# Interface mutations in an antibody Fv against a Lactococcus DUF2508 protein

The target was a DUF2508 domain-containing protein from Lactococcus.

Target sequence: MSRQEENQKRREYSDRLRQHIASRLNLPECQELRLKIDCLCSRHYAPDSEEARQYIEKAKNYNVKRRLHFIRLYQKRYDELLYKGWEG

Starting Fv, with VH and VL each numbered sequentially: VH: QITLKESGPTLVKPTQTLTLTCTVSGFSLTKYGVHWIRQPPGKALEWLGVIAYDDDKYYNAAFMSRLTITKDNSKNQVVLTMNNMDPVDTATYYCARDSNPRFVFAYWGQGTLVTVSS VL: DIQMTQSPSSLSASVGDRVTITCKASQDIIIFLAWYQQKPGKAPKLLIYDAYTLHTGVPDRFSGSGYGTDFTFTISSLQPEDIATYFCQQGFDKPLTFGQGTKLEIK

The predicted pose of the binder on its target:
Amino acid sequence: MSRQEENQKRREYSDRLRQHIASRLNLPECQELRLKIDCLCSRHYAPDSEEARQYIEKAKNYNVKRRLHFIRLYQKRYDELLYKGWEG
Amino acid sequence: QITLKESGPTLVKPTQTLTLTCTVSGFSLTKYGVHWIRQPPGKALEWLGVIAYDDDKYYNAAFMSRLTITKDNSKNQVVLTMNNMDPVDTATYYCARDSNPRFVFAYWGQGTLVTVSS
Amino acid sequence: DIQMTQSPSSLSASVGDRVTITCKASQDIIIFLAWYQQKPGKAPKLLIYDAYTLHTGVPDRFSGSGYGTDFTFTISSLQPEDIATYFCQQGFDKPLTFGQGTKLEIK
């Protein structure tokens, strides 16, 4: 396989993955998990909803270990939902 | 369209206070936070701290005792104040806006080299 | 603080080569790792965030992978304009910390 053919296969794979992820980003559970993760990561931009504001206030009450625990938990679930149905 | 620019003195004497101003354009300080990051010559970047959209401030503990970050939303300015400068504080100082929603930086100022020497 | 260690410190390669740089975190950072390119006298340029997500406008010859503590950055076919220092950054916990950099040169 030439370098050009190998590079084209990688580009095609990346494009297919990008399209698959894009098709799933608007699912309500994905949006909710994204918001929870973002609020736990101590967002430094203004919340654009009351739900976001409430999640940020809750996150400020967590100690470091609890914050990191929930980030790990929600990121794993988020990735599982985004990659569901992906065959590689 | 989104820009940040650092301004202030380029030469500071030991023990003096450094004051740098970051002037921003293309976004609102009432909606986004701004970080200060420095890079000593030939060395790794060091995160100094952030001032958030709502004036919450977070400082790197290594600099916390002598570091203050403030802002004026109406002037689009974020100000870094660092007391008791030492030659080891010689570095290029950057302001940067984080990228939604992570602590990653797609938007940086050009940087300003601050030299601390007699 | 989370320490970020890059390997190698410097690298020399030819145009068209596949280049690989690694970054190791002193503790689990999940996927919250970014890669930057920095040219002399310039601010860093974001290439990759969340370990593998290409920033808008970045050529697809750049890629990243990894999870947890071990991360890899790859240039699939090195170009002359890729001469720069590359470094990783963890965005998982404050203070944010950066790798020491890998200087990439063209033979």

All structures and effects on binding described here were computed, and they represent plausible estimates rather than measurements.

## The VH loops and the target surface around H44

When VH G33H was applied to the starting design, predicted binding went down. VH G33, in CDR-H1, had formed a backbone-to-backbone hydrogen bond with target H44, whereas the histidine variant could not be placed reliably on the target. Such a close approach of two main chains probably left little room for a side chain, a setting that suits glycine.

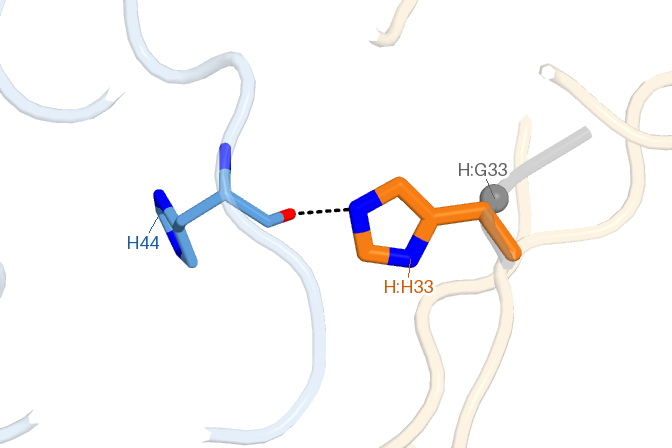
VH G33H beside target H44, with the old side chain in gray, the new one in orange and the target in blue. Throughout, dashed lines are the polar contacts of just the one model drawn; the discussion ignores those that don't recur across predictions.

VH Y53D led to a large loss of predicted affinity relative to the start. This CDR-H2 tyrosine had lain along target loop residues H44, Y45, A46 and P47, with its backbone hydrogen-bonded to that of H44. No dependable binding mode emerged with aspartate, whose short, charged side chain was presumably a poor substitute for a broad aromatic surface.

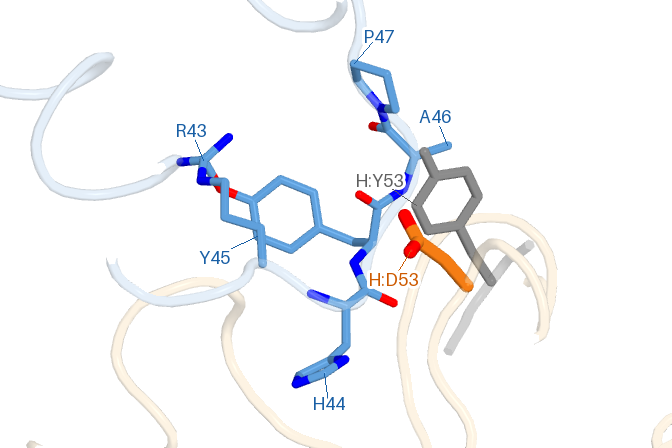
VH Y53D, superimposed on the earlier design's pose, with target residues R43 to P47.

The VH R102E design behaved as a severely compromised binder in the predictions. In the start, this CDR-H3 arginine lay near target R34, so reversing its charge might have been expected to replace repulsion with attraction. The variant instead had no well-defined pose, a result that the proximity to R34 did not explain.

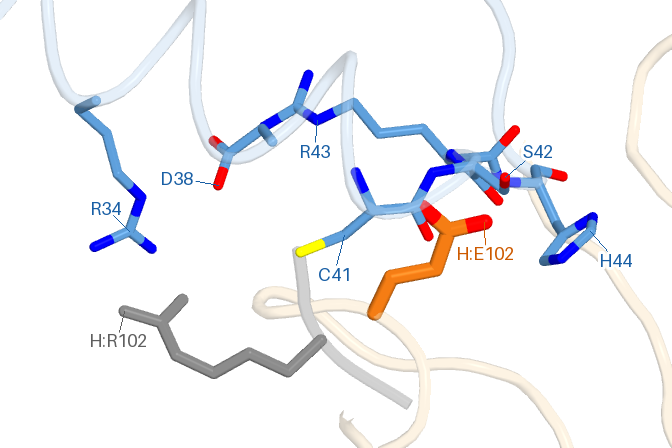
VH R102E, overlaid on the earlier design's pose, with target residues including R34, D38 and C41.

## The VL loops and the target helix around I71

With VL I30Q, modelled binding fell, and the start remained the running best. The CDR-L1 isoleucine had rested against I71, R72 and Q75 on a target helix, while the position of the glutamine variant was uncertain. A branched hydrocarbon probably matched target I71 and the aliphatic portions of its neighbours better than a flexible, polar amide did.

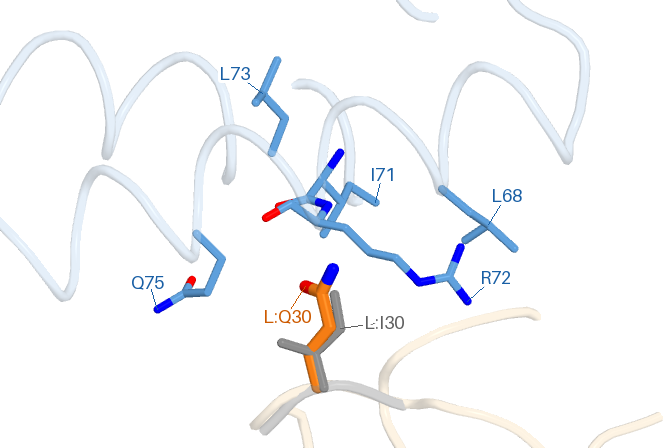
VL I30Q, placed on the earlier design's pose, near target I71, R72 and Q75.

VL F92L produced a gain in predicted affinity and became the running best. Both phenylalanine and leucine at this CDR-L3 position packed against target L68, so the contacts alone did not account for the gain. The smaller, aliphatic leucine may simply have fitted the helix surface more comfortably.

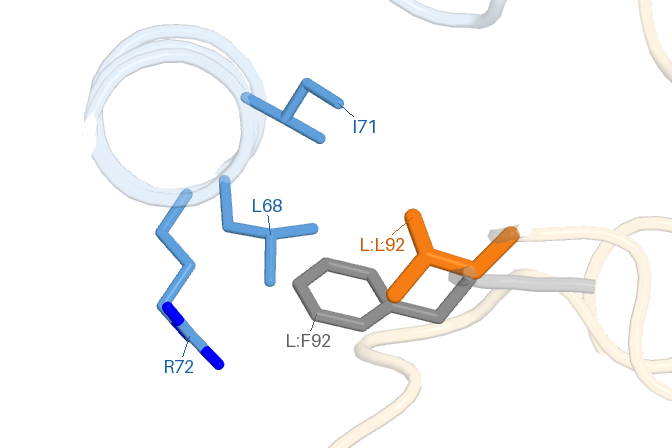
VL F92L with target L68, I71 and R72.

The VL I30G/K94T design was predicted to bind far more weakly than the running best. VL I30 had covered target I71, R72 and Q75, whereas VL K94, in CDR-L3, only grazed target H44 in this background. The double mutant yielded no trustworthy pose. Removal of the isoleucine side chain was a plausible cause, consistent with VL I30Q, but the two mutations were not separated.

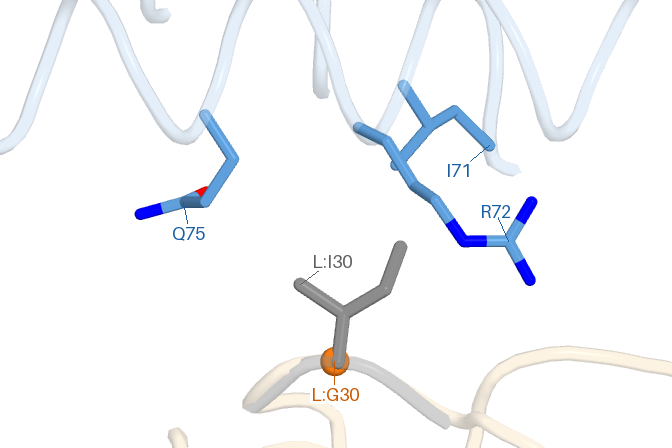
VL I30G, superimposed on the earlier design's pose, with target I71, R72 and Q75.

## The VH contacts from target R34 to P47

When VH Y32R/V50T was introduced, predicted binding stayed about level, and the pair was not retained. Arginine in CDR-H1 packed against target Y45 as tyrosine had, and threonine in CDR-H2, similar in shape to valine, preserved the contact with target H44.

Elsewhere, hydrogen bonds involving backbone atoms appeared from VH D98 to target Y45 and from VL D28 to target R72, and VH P101 met target S42. Meanwhile VH Y53 lost its backbone bond to target H44, and VH N100 ceased to pack against target Y45. These changes may have roughly cancelled.

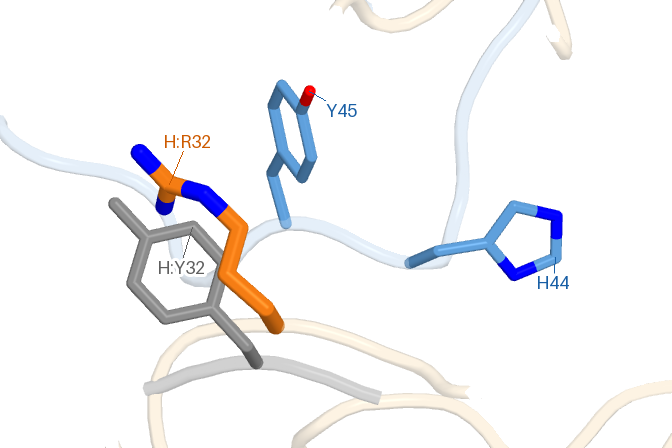
VH Y32R with target H44 and Y45.

VH Y53M brought a steep drop in computed affinity. The tyrosine had spanned target H44 to P47, and with methionine the complex could not be modelled with confidence. Since a nonpolar replacement had now fared poorly alongside a charged one, hydrophobicity alone seemed insufficient. The target loop more likely favored the flat, rigid shape of the tyrosine ring.

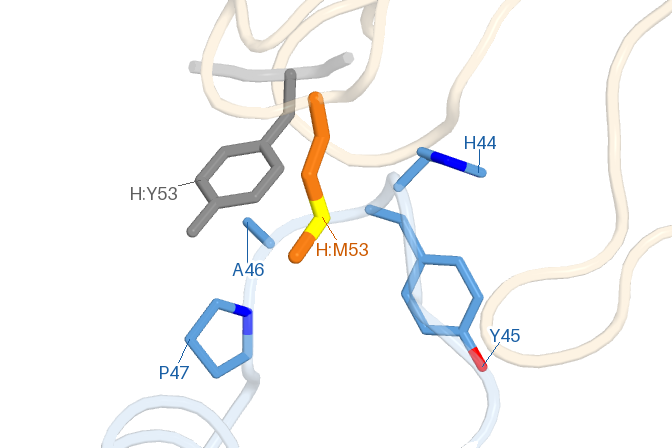
VH Y53M, overlaid on the earlier design's pose, with target H44, Y45, A46 and P47.

VH R102E, now in the background carrying VL F92L, again behaved as a much weaker predicted binder. Here the arginine, although still near target R34, also formed a salt bridge with target D38 and touched target C41. The glutamate variant once more lacked a reliable pose. These contacts suggested a reason: charge reversal would remove the salt bridge and bring two carboxylates together.

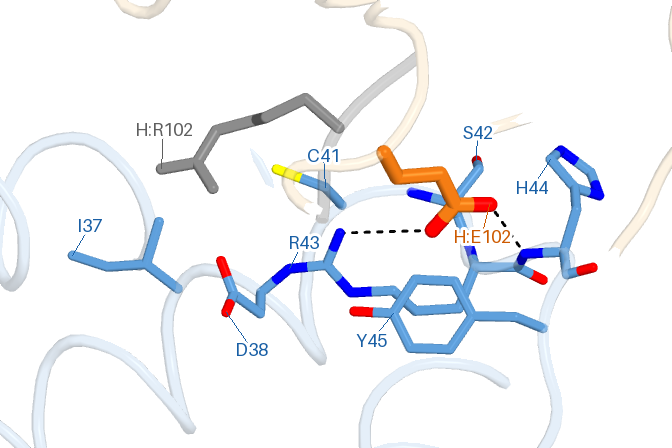
VH R102E with target residues including I37, D38, C41 and S42.

With VH P101D, predicted binding decreased. The CDR-H3 proline had packed against target D38, and aspartate placed a negative charge beside that same acidic residue. A salt bridge between VL D50 and target R34 also disappeared, while VL S76 gained a backbone hydrogen bond to target N7. Repulsion from D38 was a likely contributor, perhaps together with the loss of proline's restraint on the loop.

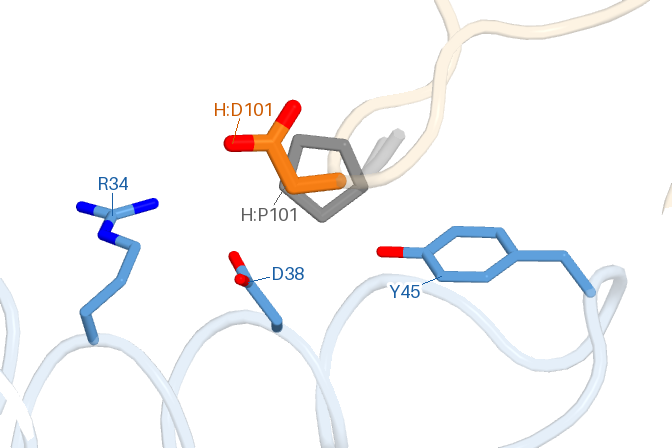
VH P101D with target R34, D38 and Y45.

VH N100G gave a gain in modelled affinity and joined VL F92L in the running best. The CDR-H3 asparagine had hydrogen-bonded to and packed against target Y45, whereas glycine made a backbone hydrogen bond to target S42. VH P101 now lay against target Y45 and VL L92 gained a backbone hydrogen bond to target R67, although VH F103 lost contact with target C41. Glycine's small size and conformational freedom may have let the loop settle more favorably, outweighing the lost side-chain interactions.

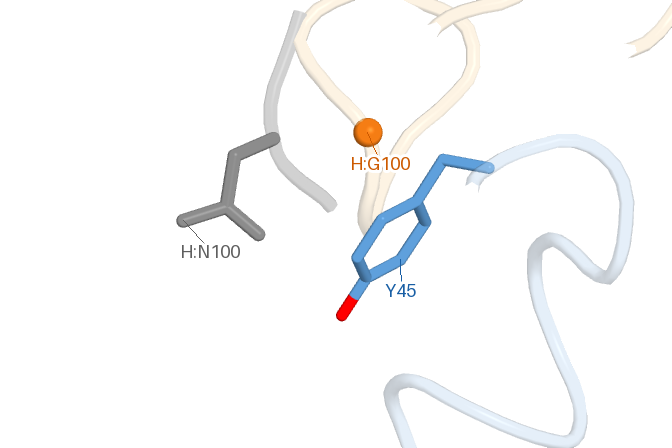
VH N100G beside target Y45.

The VH R102L design was a poorer predicted binder than the new running best. Arginine had formed a salt bridge with target D38, while leucine only brushed target R34 and S42. Renewed packing of VH F103 against target C41 and a backbone hydrogen bond between VL D28 and target R72 evidently did not compensate. Taken with the glutamate designs, this suggested that a positive charge near D38 was preferred, with its removal costly and its reversal more so.

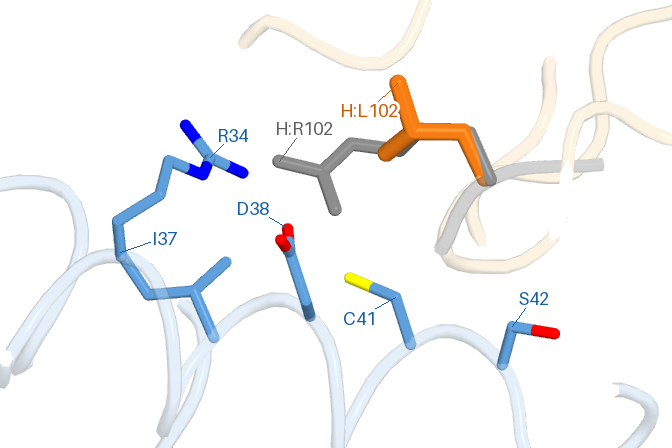
VH R102L with target R34, I37, D38, C41 and S42.

## The VH and VL surfaces around target H44 and the periphery

When VH Y53V/VL K94A was applied, predicted binding fell sharply. Valine made only glancing contact with target H44 and A46, in place of tyrosine's extensive packing and backbone bond. Alanine had no persistent target contact, whereas the lysine had hydrogen-bonded to H44. The backbone bonds from VH K31 to target A46 and from VL L92 to target R67 were also lost, as was the packing of VH F103 against target S42. This loosening agreed with the other VH Y53 replacements, although the share due to VL K94A remained unknown.

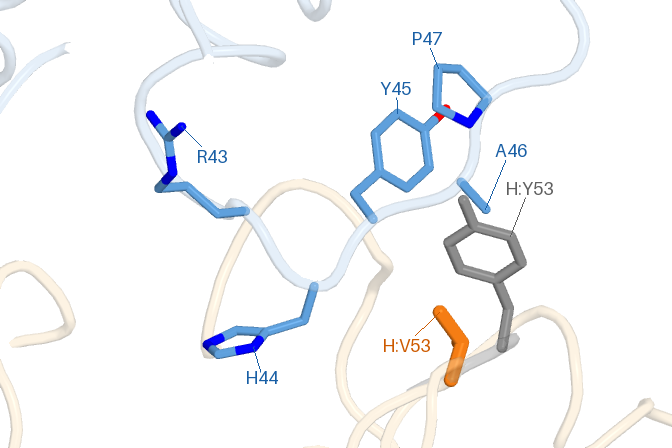
VH Y53V with target residues R43 to P47.

VL L54Y left predicted affinity essentially unchanged and was not carried forward. The CDR-L2 leucine had made no consistent contact with the target, while tyrosine reached target R18, packing against it and forming a hydrogen bond. The added contacts did not explain the neutral result, though an interaction at the rim may barely repay the cost of displacing water and ordering a flexible arginine.

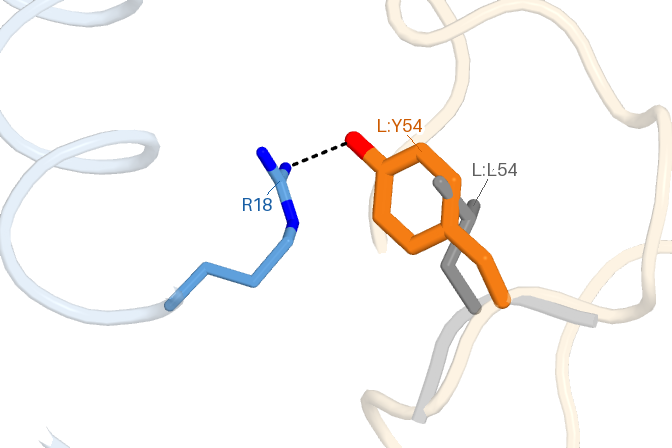
VL L54Y beside target R18.

The VH F103K/VL L92Y design behaved as a weakened binder in the predictions. In CDR-H3, lysine kept phenylalanine's contact with target H44 and hydrogen-bonded to the backbone of target C41, but it lost the packing against target S42 and brought a positive charge near target R67. The VL tyrosine still met target L68 but lacked leucine's backbone bond to R67. Charge repulsion or the return of an aromatic ring at VL position 92 could each have contributed.

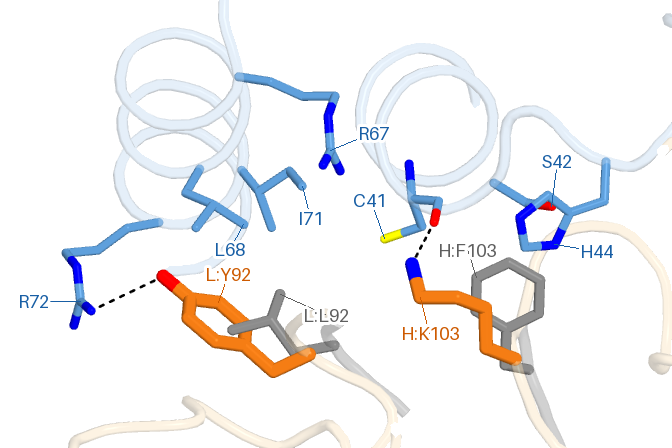
VH F103K/VL L92Y with target residues including C41, S42, H44, R67 and L68.

With VH F103V/VL D28E, predicted binding rose, and this design became the running best. Valine retained the contact with target H44 but not that with target S42. In CDR-L1, glutamate only skimmed target R72, with which aspartate had formed a salt bridge. Although both mutated residues therefore engaged the target less, H44 gained a hydrogen bond from VH D98 and packing from VL K94. The smaller valine may have allowed these neighbours to close around the histidine, but neither mutation was tested alone.

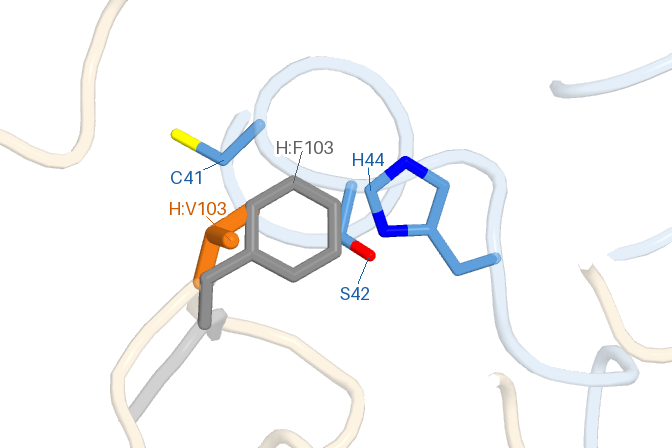
VH F103V with target C41, S42 and H44.

## The resulting interface and the target's preferences

The best design overall carried VH N100G/F103V and VL D28E/F92L. It was predicted to bind far better than the start, and its interface was modelled with moderate confidence.

Final Fv: VH: QITLKESGPTLVKPTQTLTLTCTVSGFSLTKYGVHWIRQPPGKALEWLGVIAYDDDKYYNAAFMSRLTITKDNSKNQVVLTMNNMDPVDTATYYCARDSGPRVVFAYWGQGTLVTVSS VL: DIQMTQSPSSLSASVGDRVTITCKASQEIIIFLAWYQQKPGKAPKLLIYDAYTLHTGVPDRFSGSGYGTDFTFTISSLQPEDIATYFCQQGLDKPLTFGQGTKLEIK

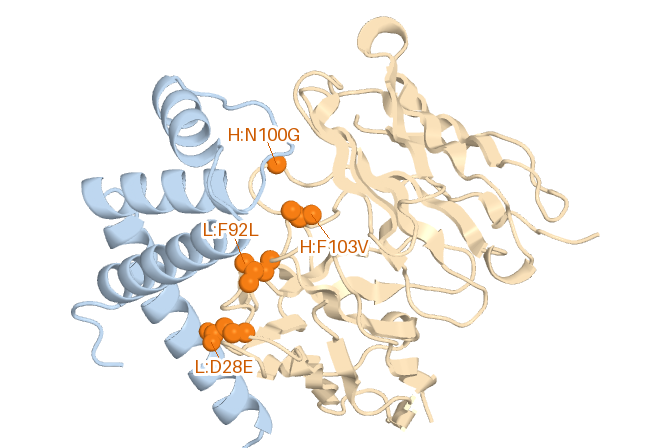
The whole final complex, with the target in pale blue, the binder in pale orange and the side chains that differ from the start as orange spheres.

The predictions favored a binder that enclosed target H44 and followed the adjoining loop closely. This meant glycine at VH 33 and tyrosine at VH 53, both backbone-bonded to H44, with VH K31 bonded to the backbone of target A46. VH V50, A52, Y58, D98 and V103 and VL K94 completed the histidine's surroundings. In CDR-H3, the preferred arrangement was a flexible glycine at VH 100, a proline at VH 101 against target D38 and Y45, and an arginine at VH 102 paired with D38. On the target helix bearing L68 and I71, the predictions favored aliphatic side chains, namely isoleucine at VL 30 and leucine at VL 92, alongside packing from VL I31 and F32.

The predictions argued against bulk at VH 33, loss of the ring at VH 53, acidic residues at VH 101 or 102, and a polar replacement at VL 30. VH F103V and VL D28E were supported only as a pair, and an added peripheral contact at VL 54 offered no predicted benefit. Overall, they favored a close fit around target H44, a complementary charge at target D38 and nonpolar packing along the helix.